# Reading the interface of a minibinder and an antitoxin

A tyrosine stands out from a helix of the target, an antitoxin, offering both an aromatic face and a hydroxyl group. Acidic residues precede it along the helix, and beyond it a loop leads to a short helix bearing histidine, glutamate and arginine.

Target sequence: MTKVSISTARSQLDDLVRRVADGGETIGLTAEGHVVALLVPPQVVEDLEDDLAVADYRRRKAEGVLGEGVPHEEVRRLLGLRP

Starting minibinder, 78 residues: PKPELARGLQELKDRVEREFGVPPNIMFYPEDPDQVFIYFDASDFTDEQIPRLFFFARRLARRLDRRFPDYRHLIVIQ

Predicted structure:
């Protein structure tokens, strides 16, 4: 992982953001020799949130506390949509 | 707008079926009214196809999330 001090990041922010957004890099911002923040592409957070939601779903299904699902085709019928 | 969501979900089903030959099963659960579950049976795919399928389907799901921000579209391969 590339590490950049906060003071250096201030002067290079446009370039760092392009590397993250276009190149998919993760950049660690350092203070006093420690990484204190990360610059990540937005999809990293979105993917993590999705993975956690799926893990929670799988746990609830395995525990038997999730009710019956409603198929998309049934939802279309309930909404009054026609083929 | 639910009718537009239903059409968007059908478009996703059709695109996945064209690319991989097998459509997803799409499910809703009353306990999670803001979540749309897009299922694939892993036995329908080779091990090499699974990462490609997941990436392809998640990108389509992201487009639906942006179009319909009240919903999260979750890809599940089991």
């Amino acid at each position: 992982m590339t590490k950049v001090s906060i003071s250096t990041a201030r002067s290079q922010l446009d370039d760092l953001v392009r590397r993250v957004a276009d190149g998919g890099e993760t950049i660690g911002l350092t203070a006093e020799g420690h990484v204190v923040a990360l610059l990540v592409p937005p999809q990293v957070v979105e993917d993590l949130e999705d993975d956690l939601a799926v893990a929670d779903y799988r746990r609830r299904k395995a525990e038997g506390v999730l009710g019956e699902g409603v198929p998309h085709e049934e939802v279309r019928r309930l909404l009054g949509l026609r083929p | 707008p639910k009718p537009e969501l239903a059409r968007g979900l059908q478009e996703l089903k059709d695109r996945v079926e064209r690319e991989f030959g097998v459509p997803p099963n799409i499910m809703f659960y009353p306990e999670d009214p803001d979540q749309v579950f897009i299922y694939f049976d892993a036995s329908d795919f080779t091990d090499e196809q699974i990462p490609r399928l997941f990436f392809f389907a998640r990108r389509l799901a992201r487009r639906l999330d942006r179009r319909f921000p009240d919903y999260r579209h979750l890809i599940v391969i089991q």

All structures and binding effects here are computed, and only experiments could confirm them.

In the starting model, binder Tyr29, Phe37 and Tyr39 gather around that tyrosine, target Tyr57. Binder Ile26 and Phe28 pair their backbones with target His72 and Val70, while binder helix 2 faces the acidic stretch. Each step mutates the incumbent, the best binder so far, and is judged against it.

## Step 1

What does p.Tyr39Leu do in binder strand 2?

Result: Predicted binding is stronger, and this variant becomes the incumbent. Binder Tyr39 lies against target Tyr57 and hydrogen-bonds to it; leucine keeps only the nonpolar contact. Binder Gln78 now hydrogen-bonds to that tyrosine, while binder Gln10 gains a hydrogen bond to target His72 and binder Glu31 a salt bridge to target Arg60. The smaller side chain may let its neighbours settle better.

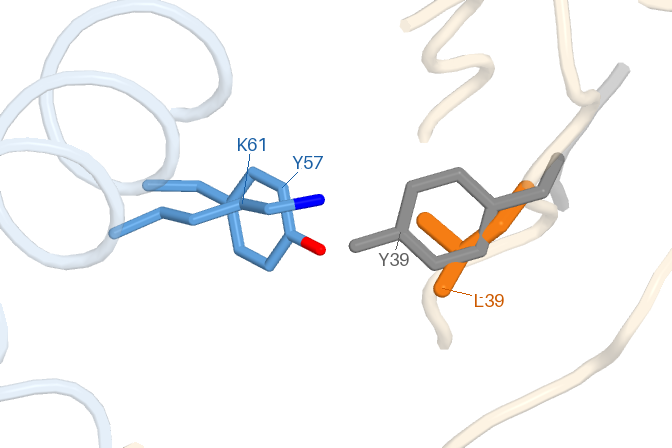
Binder p.Tyr39Leu, with the old side chain gray, the new one orange, and target Tyr57 and Lys61 blue. Throughout, dashed lines are the polar contacts of just the one model drawn; the text counts only contacts that most of the models share.

## Step 2

How does the binder fare with p.Leu9His in helix 1 and p.Arg58Tyr in helix 2?

Result: It is expected to be a far weaker binder, so the incumbent stays. Binder position 9 touches target His72 either way. Binder position 58 trades salt bridges with target Asp47 and Asp51 for hydrogen bonds to target Gln43 and Asp47, and binder Arg62 also loses its bridge to Asp47. Removing positive charge beside an acidic surface is a plausible cost, though the mutations cannot be separated.

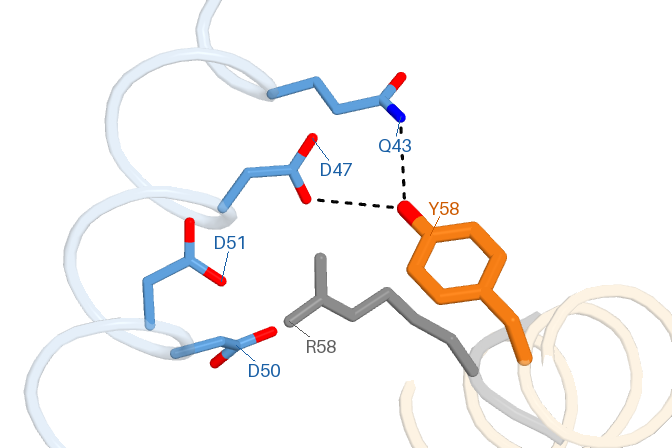
Binder p.Arg58Tyr with target Gln43, Asp47, Asp50 and Asp51.

## Step 3

What follows from p.Arg7Glu, a charge reversal in binder helix 1?

Result: The mutation is predicted to improve binding and is carried forward. Binder Arg7 only grazes target Arg76 and Leu81, whereas glutamate forms a salt bridge with the former and rests against the latter. Replacing a like charge with an opposite one probably explains the gain.

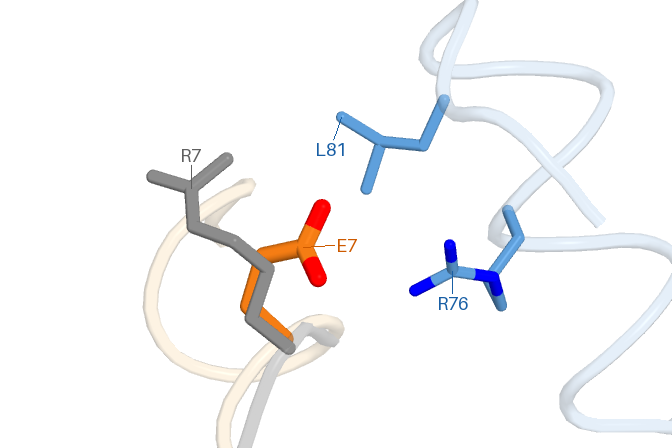
Binder p.Arg7Glu beside target Arg76 and Leu81.

## Step 4

What happens when p.Ala6Arg in helix 1 accompanies p.Arg72Lys in strand 3?

Result: The pair is computed to be highly unfavorable and is dropped. Binder Ala6 makes only glancing contact, but arginine there brings positive charge close to target Arg76. Binder Lys72 preserves the salt bridge to target Asp50. The binder also moves on the target, and its Gln10 loses contact with target His72 and Arg76. Repulsion at position 6 is a reasonable suspect, although it is not tested alone.

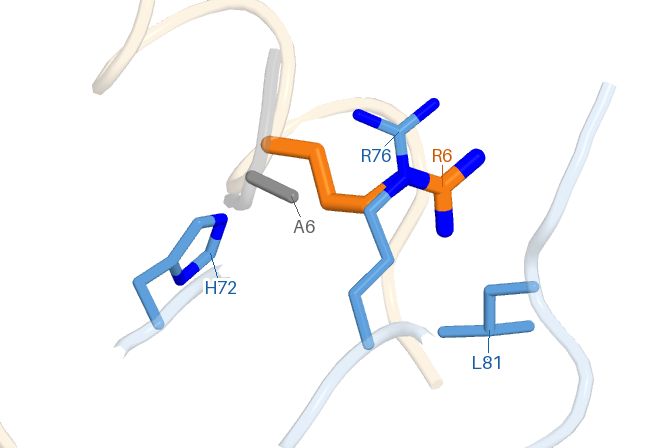
Binder p.Ala6Arg near target His72, Arg76 and Leu81, with the old binder overlaid on the new pose.

## Step 5

Does p.Asp32Thr, in the binder loop after strand 1, make a difference?

Result: It is predicted to be neutral, and the incumbent stands. Binder Asp32 forms a salt bridge with target Arg60, which threonine hardly reaches. The bridge seems dispensable, perhaps because binder Glu31 also pairs with that arginine.

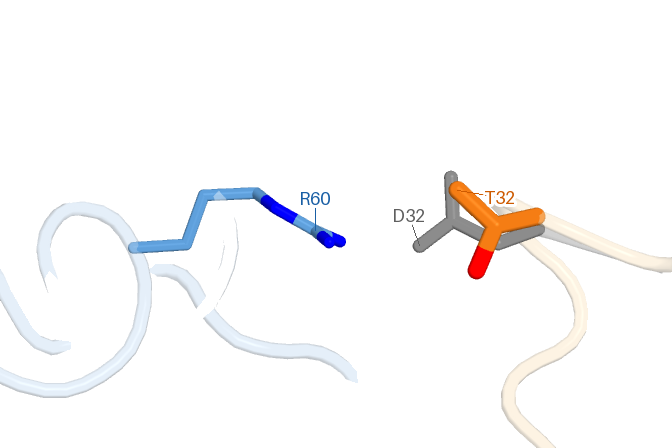
Binder p.Asp32Thr next to target Arg60.

## Step 6

And what of a threonine in helix 1, p.Lys13Thr?

Result: Predicted binding is weaker, so lysine stays. Binder Lys13 pairs with target Glu73, while the short, uncharged threonine finds no lasting partner. Contacts from binder Gln10 to target Arg76 and from binder Gln78 to target Lys61 also disappear. This salt bridge appears to matter more than the previous one.

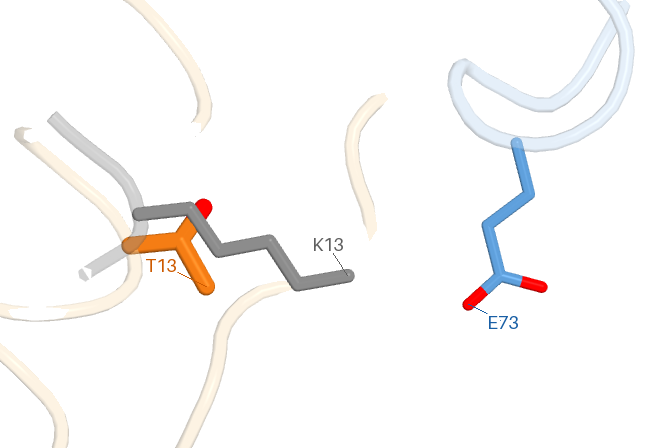
Binder p.Lys13Thr opposite target Glu73.

## Step 7

Where does p.Leu39Tyr in strand 2, combined with p.Val76Trp in strand 3, leave the design?

Result: The combination is predicted to impair binding and is not kept. The restored binder Tyr39 lacks leucine's steady contact with target Tyr57. Binder Trp76 touches target Val54 and Tyr57, as valine does, and reaches target Arg58, but that arginine loses its hydrogen bond to the backbone of binder Ile77. The outcome agrees with the preference for leucine in step 1, leaving tryptophan's own effect uncertain.

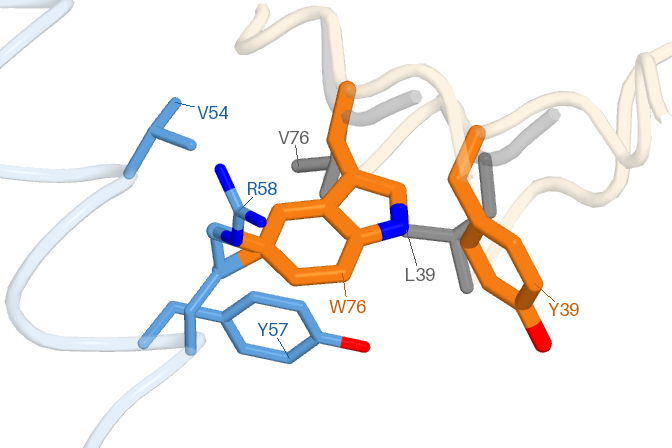
Binder p.Val76Trp and p.Leu39Tyr with target Val54, Tyr57 and Arg58.

## Step 8

What should we expect from p.Pro3Leu in helix 1 and p.Phe28Met just after strand 1?

Result: Predicted binding is much weaker, and both are discarded. Binder Pro3 brushes target Leu79 and Leu81, whereas leucine makes no stable contact. Binder Met28 retains the backbone hydrogen bond to target Val70 and the contact with target Val75, but not the one with target His72. Losing either the flat ring or proline's rigidity could be responsible.

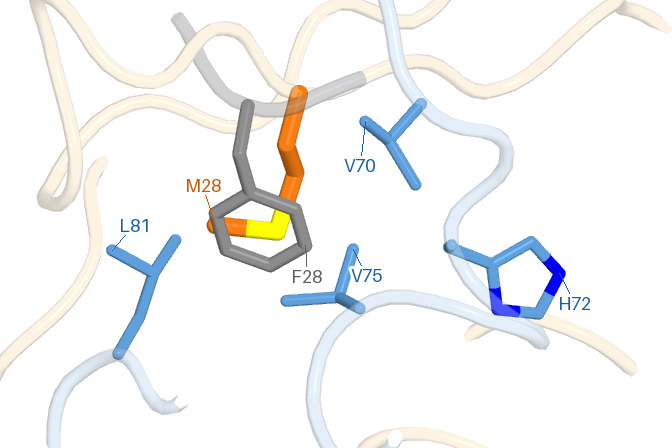
Binder p.Phe28Met among target Val70, His72, Val75 and Leu81.

## Step 9

How do p.Asp32Trp in the loop and p.Arg72Asn in strand 3 play out?

Result: Computed binding is about the same, so the incumbent remains. Binder Trp32 gives up the salt bridge to target Arg60 but spreads over target Asp56, Tyr57, Arg60 and Leu66, hydrogen-bonding to the aspartate. Binder Asn72 meets target Asp50 through a hydrogen bond instead of a salt bridge. Added surface may offset lost charge pairing, or neither may matter much.

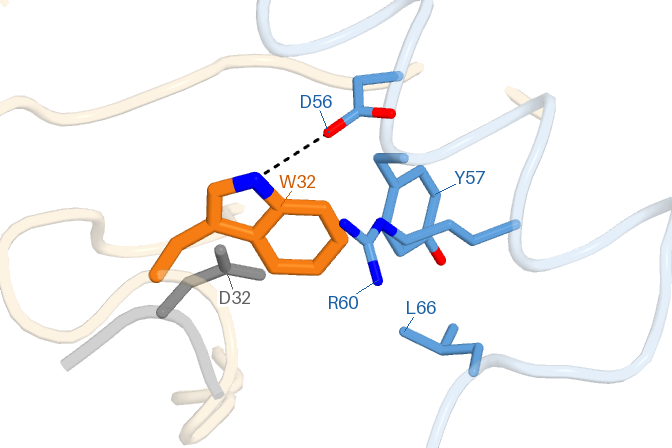
Binder p.Asp32Trp with target Asp56, Tyr57, Arg60 and Leu66.

## Step 10

What if helix 1 takes p.Leu9Gln while helix 2 takes p.Arg62His?

Result: Together they are predicted to be strongly deleterious, and neither is retained. Binder position 9 loses its faint contact with target His72. Binder His62 still touches target Glu46 but lacks arginine's salt bridges to target Glu46, Asp47 and Asp50, and the binder sits differently altogether. The lost bridges are tempting to blame, but a polar residue replacing Leu9 could instead disturb the binder's own fold.

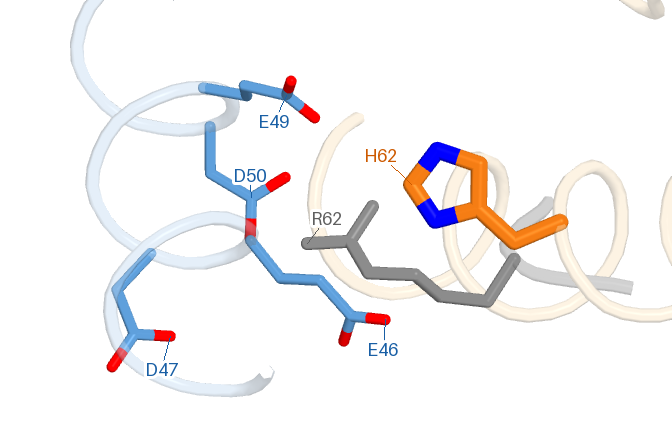
Binder p.Arg62His facing target Glu46, Asp47, Glu49 and Asp50.

## Step 11

What comes of p.Glu7Arg in helix 1 alongside p.Asn25Glu in strand 1?

Result: This variant is expected to be a weaker binder and is set aside. Binder Arg7 forfeits the salt bridge to target Arg76 and most of the contact with target Leu81. Binder position 25 has no consistent target contact in either form. Undoing step 3 is the likeliest cause, though an effect of Glu25 cannot be excluded.

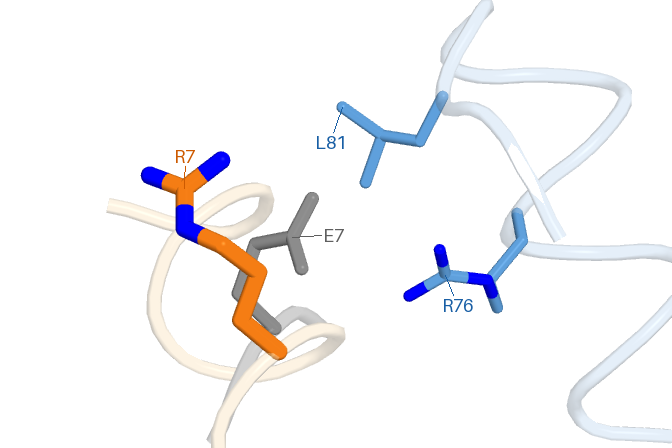
Binder p.Glu7Arg beside target Arg76 and Leu81.

## Step 12

How does strand 1 respond to p.Met27Leu?

Result: Predicted binding is essentially unchanged, and methionine stays. Binder Met27 lies along target Gly69, Val70 and Pro71; the branched leucine touches the glycine and proline only. Either nonpolar side chain seems able to cover this stretch of loop.

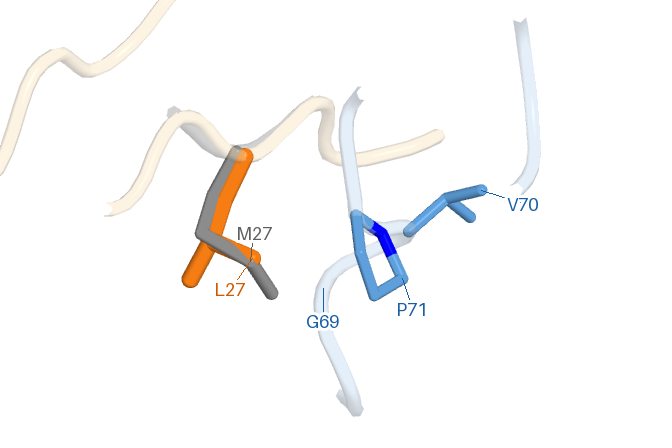
Binder p.Met27Leu along target Gly69, Val70 and Pro71.

## Step 13

What does p.Arg62Ile do by itself in helix 2?

Result: The mutation is predicted to be neutral and is not adopted. Binder Ile62 has no steady target contact, so the salt bridges to target Glu46, Asp47 and Asp50 vanish at no evident cost. Exposed charge pairs often contribute little because water competes for them. This turns suspicion in step 10 toward p.Leu9Gln, or toward histidine specifically.

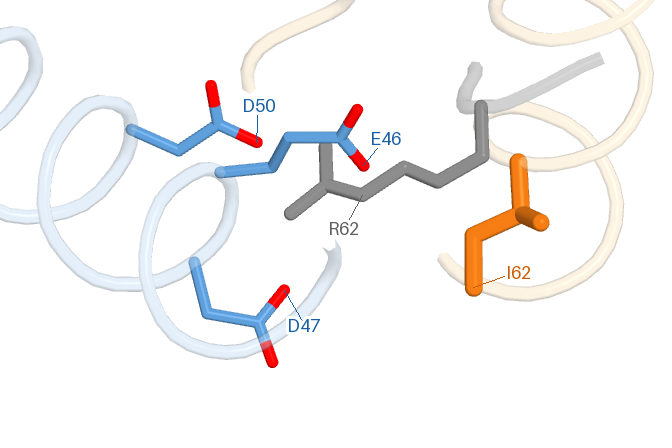
Binder p.Arg62Ile facing target Glu46, Asp47 and Asp50.

## Step 14

What is the effect of p.Tyr29Phe, which removes a hydroxyl from the binder loop?

Result: Modelled binding holds level, leaving the incumbent in place. Both rings nestle against target Tyr57, Leu66, Glu68 and Gly69, which suggests that the hydroxyl adds little.

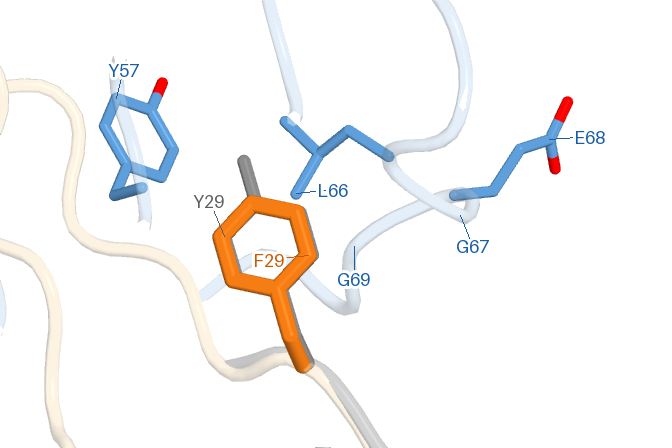
Binder p.Tyr29Phe with target Tyr57, Leu66, Gly67, Glu68 and Gly69.

## Step 15

And what about adding a hydroxyl next door, with p.Phe28Tyr?

Result: It is computed to be neither favorable nor unfavorable, so phenylalanine remains. Binder Tyr28 keeps the backbone bond to target Val70 and the contacts with target His72 and Val75. It also leans on that Val70 and hydrogen-bonds to the histidine. The new bond may merely repay the cost of taking the hydroxyl out of water.

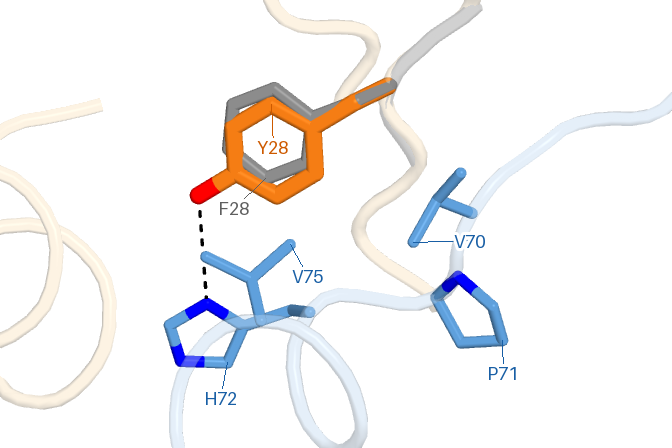
Binder p.Phe28Tyr among target Val70, Pro71, His72 and Val75.

## Step 16

How does the design fare with p.Lys2Ser near the binder's amino terminus and p.Arg58Lys in helix 2?

Result: The pair is predicted to be beneficial and joins the incumbent. Binder position 2 only skims target Leu79, before and after. Binder Lys58 keeps the salt bridge to target Asp47 and exchanges target Asp51 for Asp50, which binder Arg62 releases while gaining contact with target Gln43. Lysine may fit the acidic patch better, but neither mutation can be credited alone.

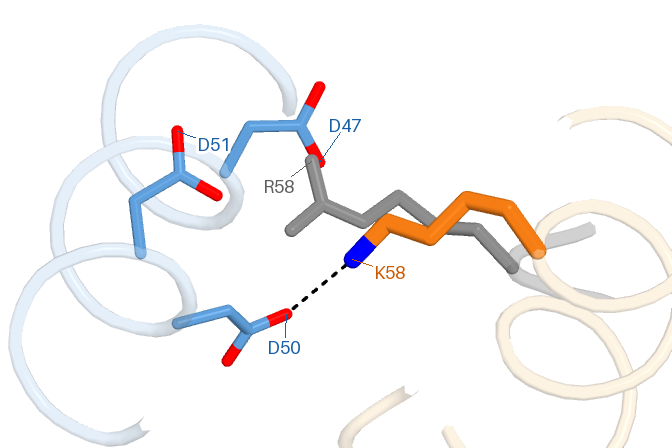
Binder p.Arg58Lys with target Asp47, Asp50 and Asp51.

## Step 17

What happens with p.Phe28Leu in the loop and p.Arg72His in strand 3?

Result: Predicted binding is weaker, and the incumbent is kept. Binder Leu28 holds the backbone bond to target Val70 but loses contact with target Val75. Binder His72 scarcely reaches target Asp50, arginine's salt-bridge partner. Either loss could contribute, although step 9 suggests that the bridge can be spared, which points tentatively to the missing aromatic ring.

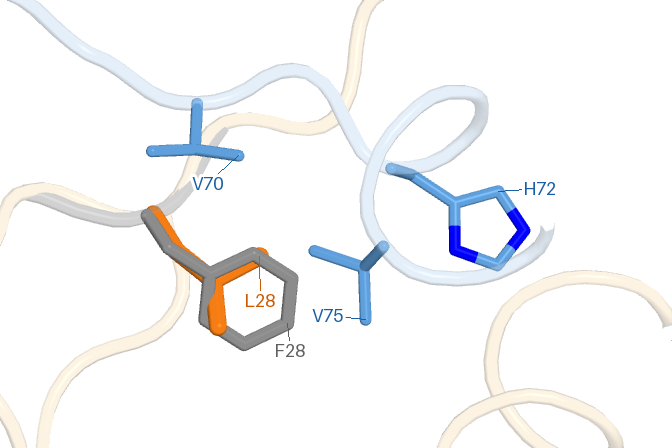
Binder p.Phe28Leu among target Val70, His72 and Val75.

## What the target asks of a binder

The best design is that of step 16, carrying p.Lys2Ser, p.Arg7Glu, p.Tyr39Leu and p.Arg58Lys. Its predicted binding is far stronger than that of the start, and its interface is modelled with confidence.

Final sequence: PSPELAEGLQELKDRVEREFGVPPNIMFYPEDPDQVFILFDASDFTDEQIPRLFFFAKRLARRLDRRFPDYRHLIVIQ

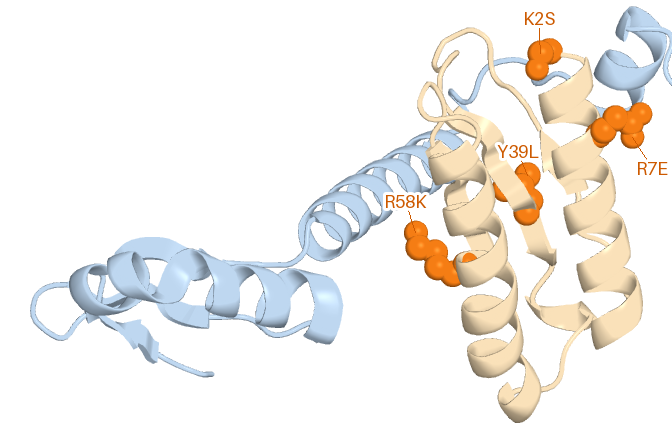
The whole final complex, with the target pale blue, the binder pale orange, and side chains that differ from the start as orange spheres.

The modelled interface rests on backbone pairing of binder Ile26 and Phe28 with target His72 and Val70, and on binder Tyr29, Phe37, Leu39 and Val76 surrounding target Tyr57. The predictions favor leucine over tyrosine at binder position 39 and, less certainly, an aromatic ring at 28. Phenylalanine and tyrosine serve about equally at 28 and 29, as do methionine and leucine at 27.

Around this centre, the predictions favor complementary charge at particular binder positions: glutamate at 7 for target Arg76, lysine at 13 for target Glu73, and probably a positive residue at 58 for the patch around target Asp47. Salt bridges from binder positions 32 and 62 appear optional.

The predictions argue against positive charge facing target Arg76 and against giving up binder Lys13. On the weaker evidence of paired mutations, they also discourage polar replacements for binder Leu9 and nonaromatic ones for binder Phe28.